# Substitutions in a minibinder against ribosomal protein uL22

The target is large ribosomal subunit protein uL22.

Target sequence: METIAKHRYARTSAQKARLVADLIRGKKVAQALEILTFTNKKAAALVKKVLESAIANAEHNDGADIDDLKVAKIFVDEGPSMKRVMPRAKGRADRILKRTSHITVVVSDR

Starting binder sequence: PEEYEFESEEEMREFVEILIILGYMNKEDLLELPESDEINEMIEELDEIIAILKDPNITKKEFRKIKKRFKKLMKRVNKWYDENPEYDYDDDD

Predicted complex (target, then binder):
């Protein structure tokens, strides 16, 4: 059984989200959730939210046992970016590019 | 459960490698922030955590201690971002 969840326009760079995705791909969902606690709040929280949605969908729709679920697939695609002014140390201000990404998680009990 | 219990030494070693990778990722992020005593202290703590994780003879007891230390550091880092939201690219609204 496979269950999917997606989060579009997540406010994180695809590079950071993809690094986290690579670390949790193939892991039991309990281990994946713990791994996500060891990175900064922004990168991990969005991936964690999508993973939790996939788990909830699997439990609700298919009666899946969480202990049997693994992260079967995870994809991170680049979304649109926007420019923003960022205050820097010593009163400087920089223009920065705020990136978004699309995060897809598939859990499976296989 | 929020915390995963390891069944074998092989599972522990796999997680150690993951934490080393995350340690370097977190360090890269901290190095992009404005230099300050607080940021420098967090980088130093992270360097110590990475060094301990790289010990090939790390025991299960030592690994539990270093995980707690790493989680505490991440709470400290997240607090810094909460106080400096202009540097938090994922939640800039």
């Amino acid at each position: 059984m496979e269950t999917i969840a997606k989060h579009r326009y997540a406010r994180t760079s695809a590079q950071k989200a993809r690094l986290v995705a690579d670390l949790i791909r193939g892991k039991k969902v309990a281990q994946a959730l713990e791994i996500l606690t060891f990175t900064n709040k922004k990168a991990a929280a969005l991936v964690k939210k999508v993973l939790e949605s996939a788990i909830a969908n699997a439990e609700h729709n298919d009666g899946a046992d969480i202990d049997d679920l693994k992260v079967a697939k995870i994809f991170v695609d680049e979304g649109p970016s926007m420019k923003r002014v960022m205050p820097r140390a010593k009163g400087r201000a920089d223009r920065i590019l705020k990136r978004t990404s699309h995060i897809t998680v598939v859990v499976s009990d296989r | 459960p929020e915390e995963y219990e390891f069944e074998s030494e092989e599972e522990m070693r796999e997680f150690v490698e993951i934490l080393i990778i995350l340690g370097y990722m977190n360090k890269e992020d901290l190095l992009e922030l404005p230099e300050s005593d607080e940021i420098n202290e967090m980088i130093e703590e992270l360097d110590e955590i990475i060094a301990i994780l790289k010990d090939p003879n790390i025991t299960k007891k030592e690994f539990r201690k270093i995980k707690k230390r790493f989680k505490k550091l991440m709470k400290r880092v997240n607090k810094w971002y909460d106080e400096n939201p202009e540097y938090d690219y994922d939640d800039d609204d």

All structures and binding changes described here are computed predictions, not experimental observations.

## Trial 1: Tyr4→Phe + Asn57→Lys

With Tyr4→Phe + Asn57→Lys introduced, predicted affinity holds about steady against the starting design. The binder's Tyr4, in a loop, rests against target Lys28, Ala30 and Gln31 and makes a backbone hydrogen bond to Glu34. Phenylalanine, which lacks the hydroxyl, keeps only the Gln31 contact and that bond, so the other contacts seem dispensable. Binder position 57 is off the interface. The starting design remains the current lead.

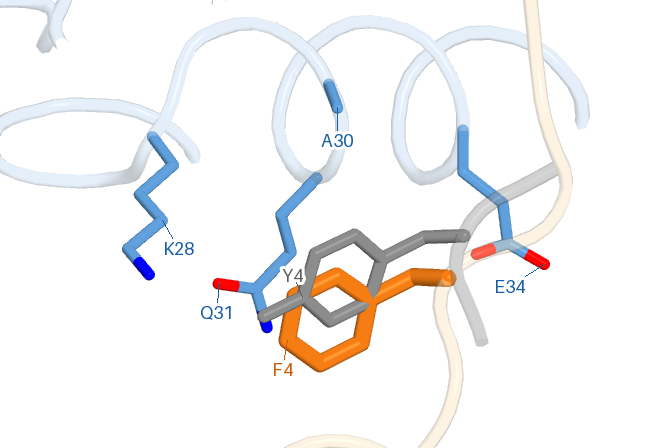
Tyr4→Phe near target Lys28, Ala30, Gln31 and Glu34, with the old side chain gray, the new one orange and target residues blue. Here and below, any dashes link polar atoms that lie close in one sampled model; the text goes by what most predictions agree on, which may be fewer bonds.

## Trial 2: Tyr4→Phe + Ala51→Glu

This variant is predicted to be roughly at parity with the current lead. Here the binder's Phe4 has no lasting contact with the target, which again suggests that little depends on it. Position 51, in helix 2, makes none with either side chain. Binder Asp88 gains a salt bridge to target Lys42, with no evident benefit. Neither substitution is kept.

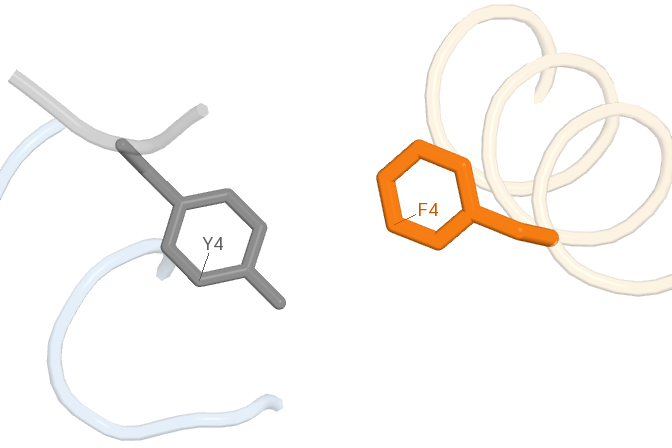
Tyr4→Phe, with the old binder overlaid on the new pose and no target residue near enough to draw.

## Trial 3: Leu19→Glu + Pro34→Tyr

Compared with the current lead, this pair produces far looser predicted binding, and no reliable bound structure emerges. The binder's Leu19, in helix 1, lies against target Phe38. Burying a carboxylate beside that ring would be costly, which is a likely explanation. Binder Pro34 is off the interface, but replacing a loop proline could also disturb the fold. Both substitutions are dropped.

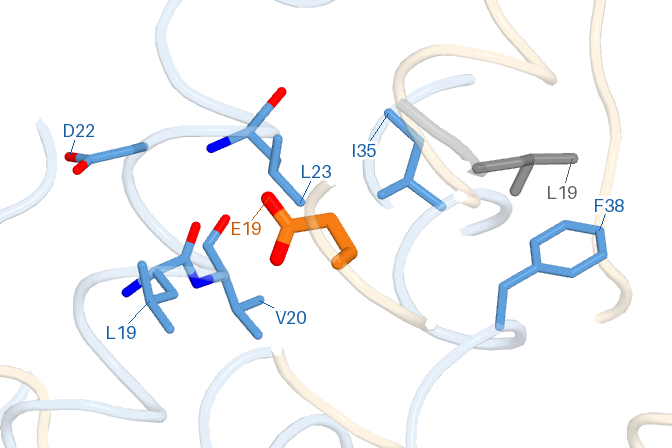
Leu19→Glu, overlaid on the earlier pose, near target Leu23, Ile35 and Phe38.

## Trial 4: Glu32→Gln + Lys67→Asn + Asp92→Gln

These substitutions are about neutral for predicted affinity. The binder's Lys67, in helix 3, forms a salt bridge with target Glu34 and leans on Phe38; asparagine keeps only the ring contact. Binder Gln32 and Gln92 merely graze target Lys42 and Arg99, respectively. The salt bridge appears expendable, though new contacts from binder Leu22 and Met25 may compensate for it. The current lead stands.

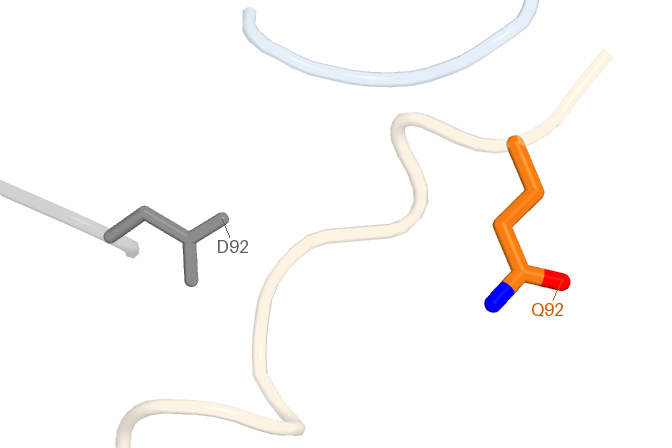
Asp92→Gln, with the old binder overlaid on the new pose and no target residue within drawing range.

## Trial 5: Glu2→Ile + Ile18→Phe + Asp93→Phe

This set is predicted to make the binder bind far worse, leaving its placement on the target uncertain. The binder's Ile18, in helix 1, fits against target Leu23 and Ile35, whereas Glu2 and Asp93 have no regular contacts at the chain ends. A bulky ring may crowd this aliphatic patch, although its effect is not isolated. None of the three is kept.

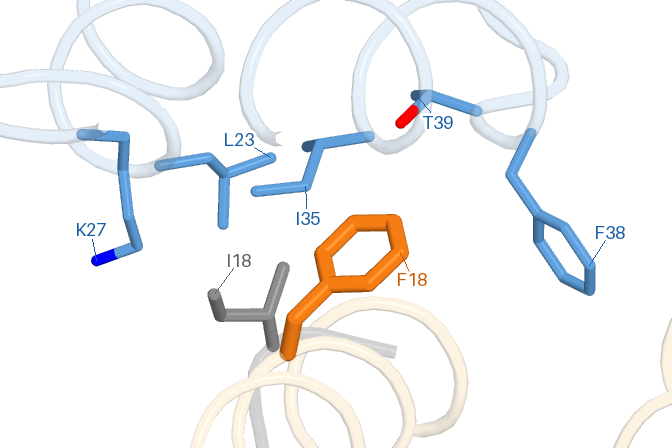
Ile18→Phe beside target Leu23, Lys27, Ile35 and Phe38.

## Trial 6: Phe15→Lys + Phe70→Gln

The resulting binder is expected to grip the target far less firmly, and no dependable complex is predicted. Binder Phe15 in helix 1 covers target Glu34, Ile35 and Phe38, while binder Phe70 in helix 3 also meets Phe38. Replacing both rings with polar side chains probably strips the nonpolar cover from Phe38 and may weaken the binder's own core. The pair is discarded.

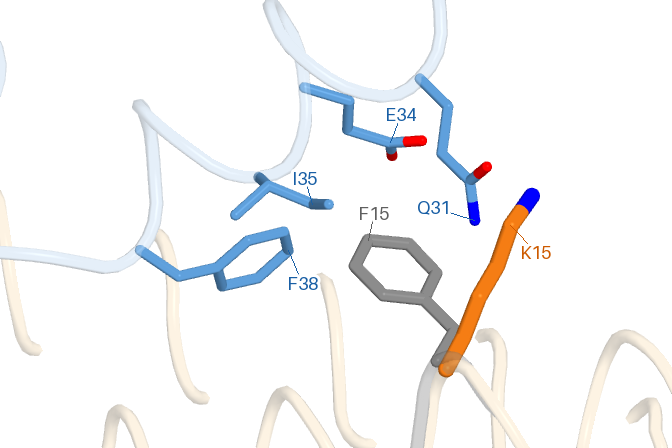
Phe15→Lys, overlaid on the earlier pose, near target Gln31, Glu34, Ile35 and Phe38.

## Trial 7: Tyr4→Glu + Asp90→Glu

With these substitutions, modelled affinity stays about level. Binder Glu4 loses the tyrosine's contacts altogether. In the binder's C-terminal tail, Asp90 hydrogen-bonds to target Thr12 and the Ala43 backbone; the longer glutamate still touches Thr12 and Lys42 but loses those bonds. Both sites lie in loops, and neither seems to anchor the complex. The current lead is unchanged.

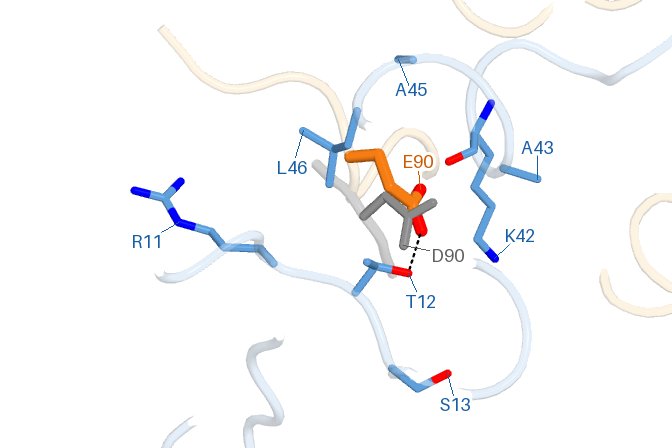
Asp90→Glu near target Thr12, Lys42 and Ala43.

## Trial 8: Glu14→Leu + Ile18→Leu

This variant shows a large predicted affinity loss, with no trustworthy binding arrangement. The binder's Glu14 forms a salt bridge with target Lys27, which leucine cannot do. At binder position 18, leucine stays hydrophobic but branches differently from isoleucine, perhaps spoiling the fit against target Leu23 and Ile35. Either helix 1 substitution could be responsible, and neither is retained.

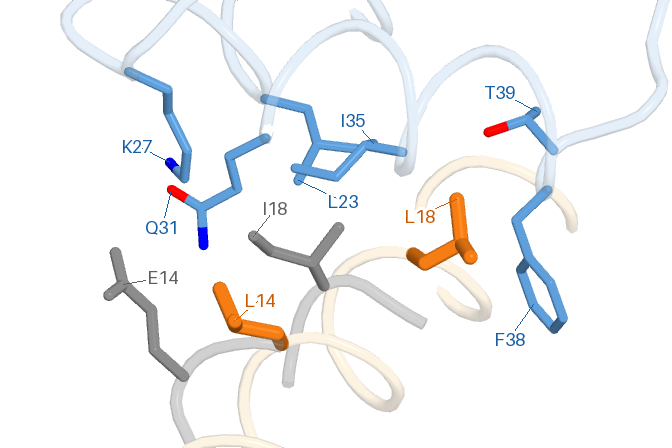
Glu14→Leu and Ile18→Leu near target Leu23, Lys27 and Ile35.

## Trial 9: Arg64→Lys + Tyr87→Phe

Relative to the current lead, this pair gives roughly equivalent predicted binding. Binder position 64, in helix 3, keeps its positive charge and stays off the interface. The binder's Tyr87 only brushes target Lys42, and phenylalanine gives up even that. Binder Asp90 also stops resting against target Thr12 and Lys42, another sign that these tail contacts contribute little. The pair is not adopted.

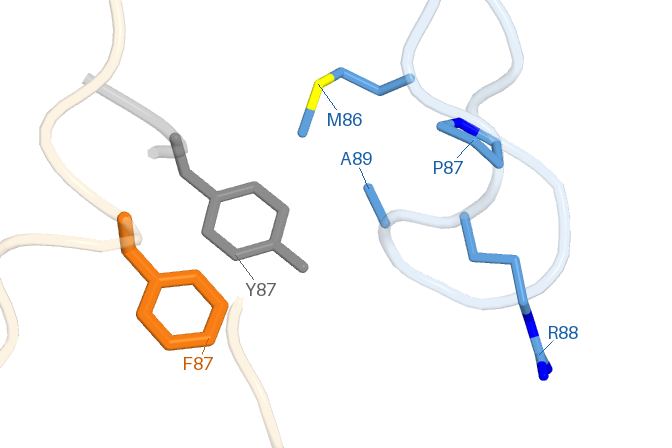
Tyr87→Phe with target Met86, Pro87, Arg88 and Ala89.

## Trial 10: Tyr87→Phe + Asp90→Glu

This combination is essentially affinity-neutral in the prediction. Binder Phe87 again makes no persistent contact, and Glu90 trades the aspartate's hydrogen bonds for glancing contacts with target Thr12, Ser13 and Lys42. Exposed hydrogen bonds compete with water, which may be why losing them costs so little. The starting design is still the current lead.

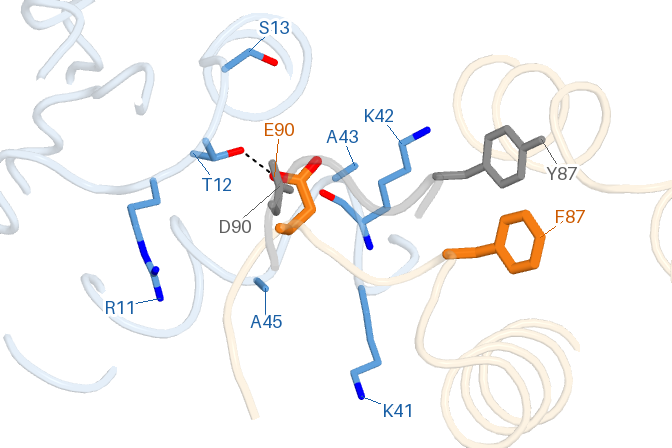
Tyr87→Phe and Asp90→Glu near target Thr12, Ser13 and Lys42.

## Trial 11: Glu2→Pro + Asp88→Val

These substitutions make the binder bind better in the prediction. Neither new loop residue holds onto the target, and the old Asp88 only skimmed target Lys42, so direct contacts do not explain the gain. Elsewhere, binder Glu7 gains a salt bridge to target Lys28, Leu22 reaches target Thr39, and Met25 reaches target Lys41, while binder Asp90 leaves target Thr12. An indirect shift in seating is possible. Both substitutions enter the current lead.

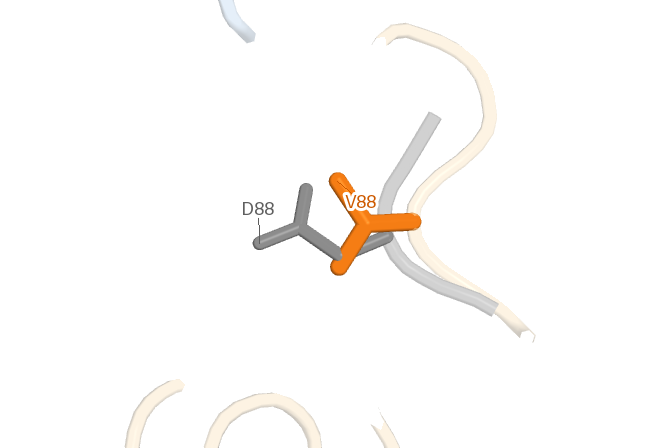
Asp88→Val, with the old binder overlaid on the new pose and no target residue close enough to show.

## Trial 12: Glu14→Asp + Asp92→Ser

This binder is predicted to grip about as firmly as the current lead. Binder Asp14 forms a salt bridge with target Lys27, which Glu14 only grazes in this comparison, so a shorter acid is tolerated. Binder position 92 exchanges contact with target Lys98 for contact with Arg11 and a backbone hydrogen bond to Arg99. Binder Asp91 also gains hydrogen bonds, yet the added contacts bring no net advantage. Neither substitution is kept.

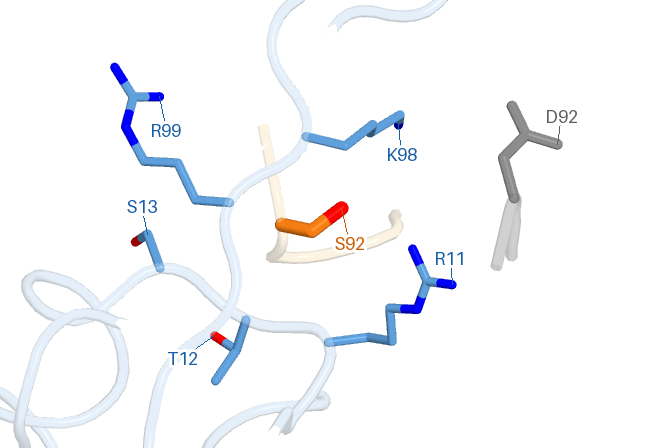
Asp92→Ser, with the old binder overlaid on the new pose, near target Arg11, Lys98 and Arg99.

## Trial 13: Phe15→Tyr + Ile43→Leu + Lys75→Arg

With this set introduced, predicted affinity rises. Binder Tyr15 keeps the ring's contacts with target Glu34 and Ile35, exchanges Phe38 for Gln31, and adds a hydrogen bond to Glu34. Tyrosine suits a border between nonpolar and polar surface, since it offers both a ring and a hydroxyl. It is the likeliest contributor, because binder positions 43 and 75 are off the interface, but its effect is not isolated. All three substitutions join the current lead.

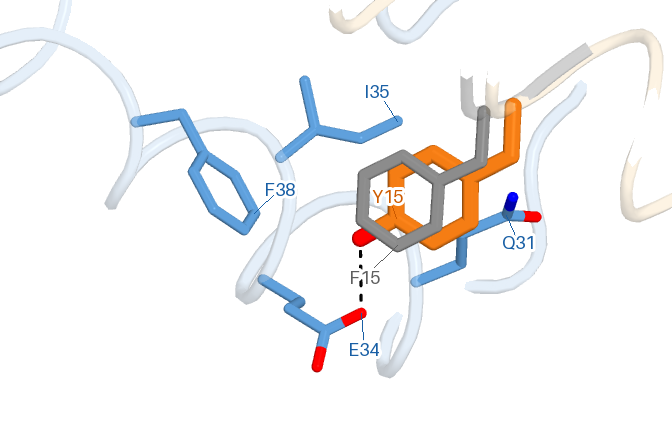
Phe15→Tyr beside target Gln31, Glu34, Ile35 and Phe38.

## Trial 14: Asp90→Glu + Asp91→Tyr

This variant brings a predicted affinity loss. Binder Glu90 gains a salt bridge to target Lys16, while position 91 gives up its contact with Lys16, and the tyrosine only brushes target Arg11 and Lys42. Since Asp90→Glu was tolerated in earlier backgrounds, suspicion falls on Asp91→Tyr, which removes an acid near basic target residues. The pair is dropped.

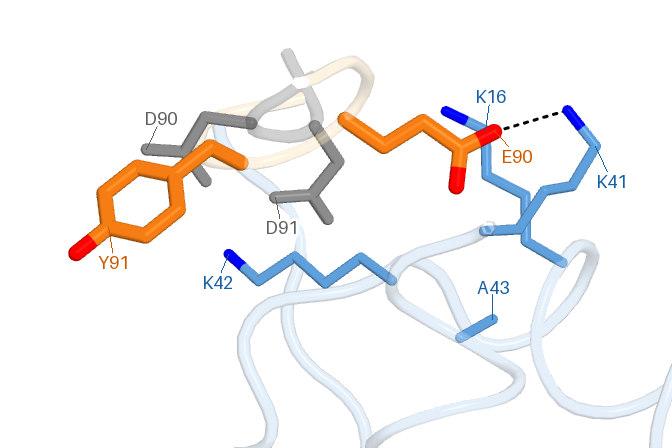
Asp90→Glu and Asp91→Tyr, with the old binder overlaid on the new pose, near target Lys16, Lys41 and Lys42.

## Trial 15: Tyr15→Phe + Ile21→Ala

Against the current lead, this pair produces much looser predicted binding. Binder Phe15 returns to target Phe38 but loses the Gln31 contact and the hydrogen bond to Glu34. The binder's Ile21 sits against target Leu23, which the small alanine scarcely reaches. Phenylalanine served in earlier leads, so the size of the drop suggests that lost packing at position 21 also matters. The current lead keeps Tyr15 and Ile21.

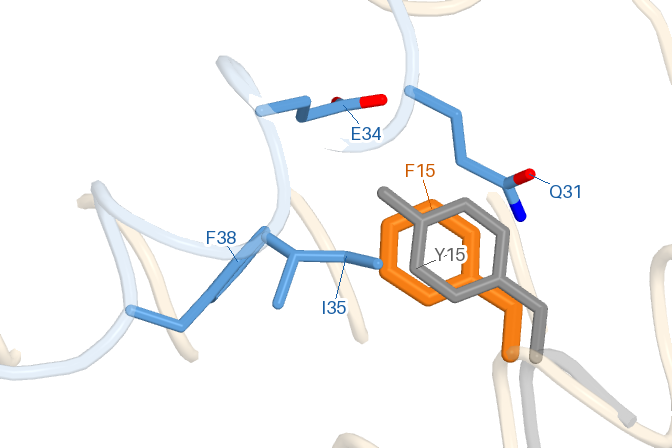
Tyr15→Phe near target Gln31, Glu34, Ile35 and Phe38.

## Trial 16: Glu14→Asp + Leu22→Asp

These substitutions sharply reduce predicted affinity, and no credible bound pose remains. The binder's Leu22, in helix 1, nestles among target Leu23, Phe38 and Thr39. Aspartate would place a charge in this largely nonpolar site. Because Glu14→Asp was tolerated in trial 12, Leu22→Asp is the probable cause. Neither is carried forward.

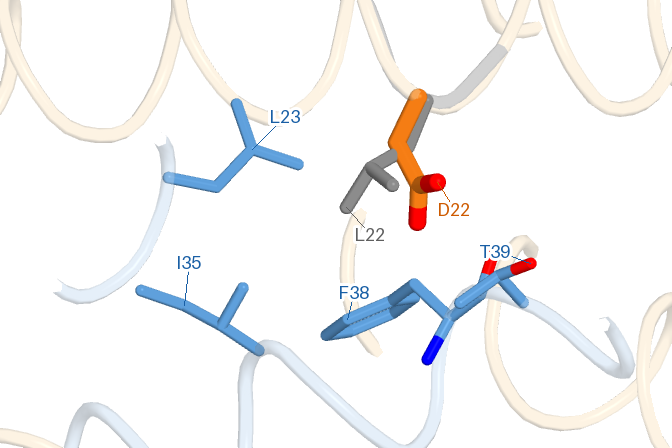
Leu22→Asp, overlaid on the earlier pose, among target Leu23, Ile35, Phe38 and Thr39.

## Trial 17: Glu11→Val + Ile18→Thr + Asp29→Ala

This set makes the binder bind far worse in the model. All three sites are in binder helix 1. Val11 loses a faint contact with target Gln31, and Ala29 cannot keep the aspartate's salt bridge to target Lys41. Binder Thr18 touches target Ile35 as isoleucine does, and Leu23 too, but is smaller and more polar. Every replacement of Ile18 so far accompanies a large loss, suggesting a demanding site, though none was made alone. The current lead stands.

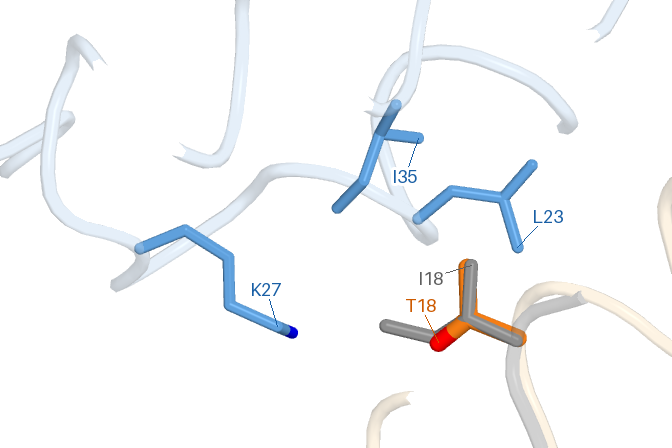
Ile18→Thr beside target Leu23, Lys27 and Ile35.

## Trial 18: Glu11→Lys + Tyr81→Met

The resulting binder is expected to grip less firmly. Binder Lys11 loses the glutamate's light touch on target Gln31, while Met81, in helix 3, meets target Asn40 as the tyrosine does. These contacts hardly explain the decline. Reversing a charge near the target's Lys27 and Lys28 may be unfavorable, as may losing the ring. Neither substitution is kept.

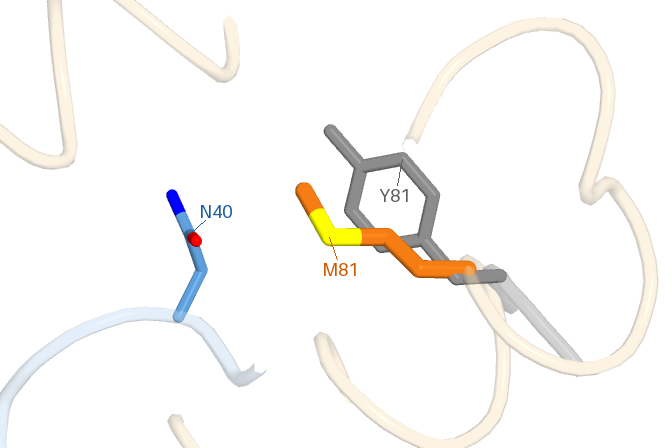
Tyr81→Met beside target Asn40.

## Trial 19: Phe6→Pro + Asp90→Pro

With these prolines introduced, predicted affinity increases. Binder position 6 has no regular target contact before or after, and position 90 loses only a slight touch on target Lys42. The contacts therefore leave the gain unexplained. Proline restricts backbone motion and might usefully stiffen these loops. Both substitutions enter the current lead.

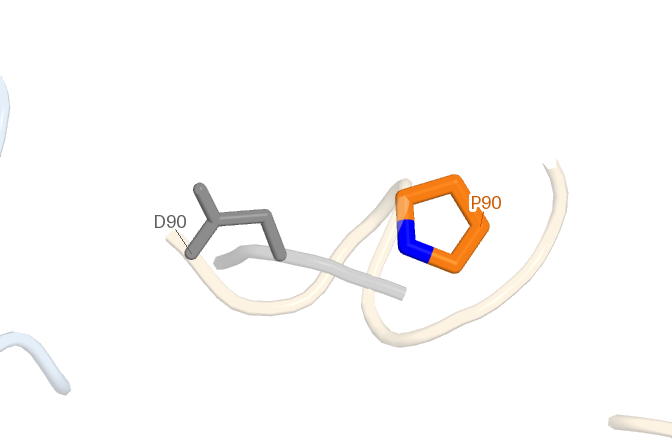
Asp90→Pro, with the old binder overlaid on the new pose and no target residue near enough to appear.

## The final design

The design from trial 19 is the best overall and is predicted to bind far better than the start, with a confidently modelled interface. It carries Glu2→Pro + Phe6→Pro + Phe15→Tyr + Ile43→Leu + Lys75→Arg + Asp88→Val + Asp90→Pro.

Final binder sequence: PPEYEPESEEEMREYVEILIILGYMNKEDLLELPESDEINEMLEELDEIIAILKDPNITKKEFRKIKKRFKKLMRRVNKWYDENPEYVYPDDD

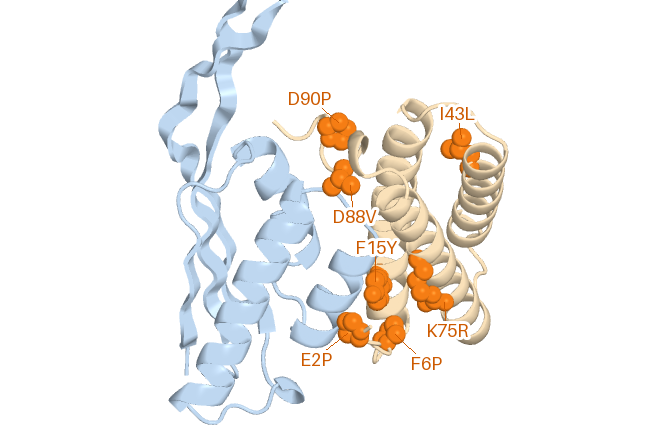
The whole final complex, with the target pale blue, the binder pale orange and side chains that differ from the start as orange spheres.

## What this target wants from a binder

The predictions favor close nonpolar packing over target Leu23, Ile35 and Phe38. Binder helix 1 supplies Ile18 against Ile35, Ile21 against Leu23, Leu19 against Phe38, and Leu22 between Leu23 and Phe38. Binder Phe70 and Met74, in helix 3, complete the cover of Phe38. At binder position 15 an aromatic ring is favored, with tyrosine apparently preferable because it can also hydrogen-bond to target Glu34.

Around this patch, the predictions favor keeping acids near target lysines: binder Glu7 by Lys28, Glu or Asp at 14 by Lys27, and Asp29 by Lys41. Binder Lys67 and Lys71 pair with target Glu34, though the Lys67 bridge appears dispensable. Binder position 4 and much of the tail tolerate change, and the improved designs carry loop prolines that make no lasting target contact.

The changes to avoid, according to the predictions, are charged or polar side chains in the nonpolar patch, reshaping binder Ile18, shrinking Ile21 and, more tentatively, removing the acids at binder positions 11, 14, 29 and 91. Since substitutions always came in groups, each single-position preference remains an inference.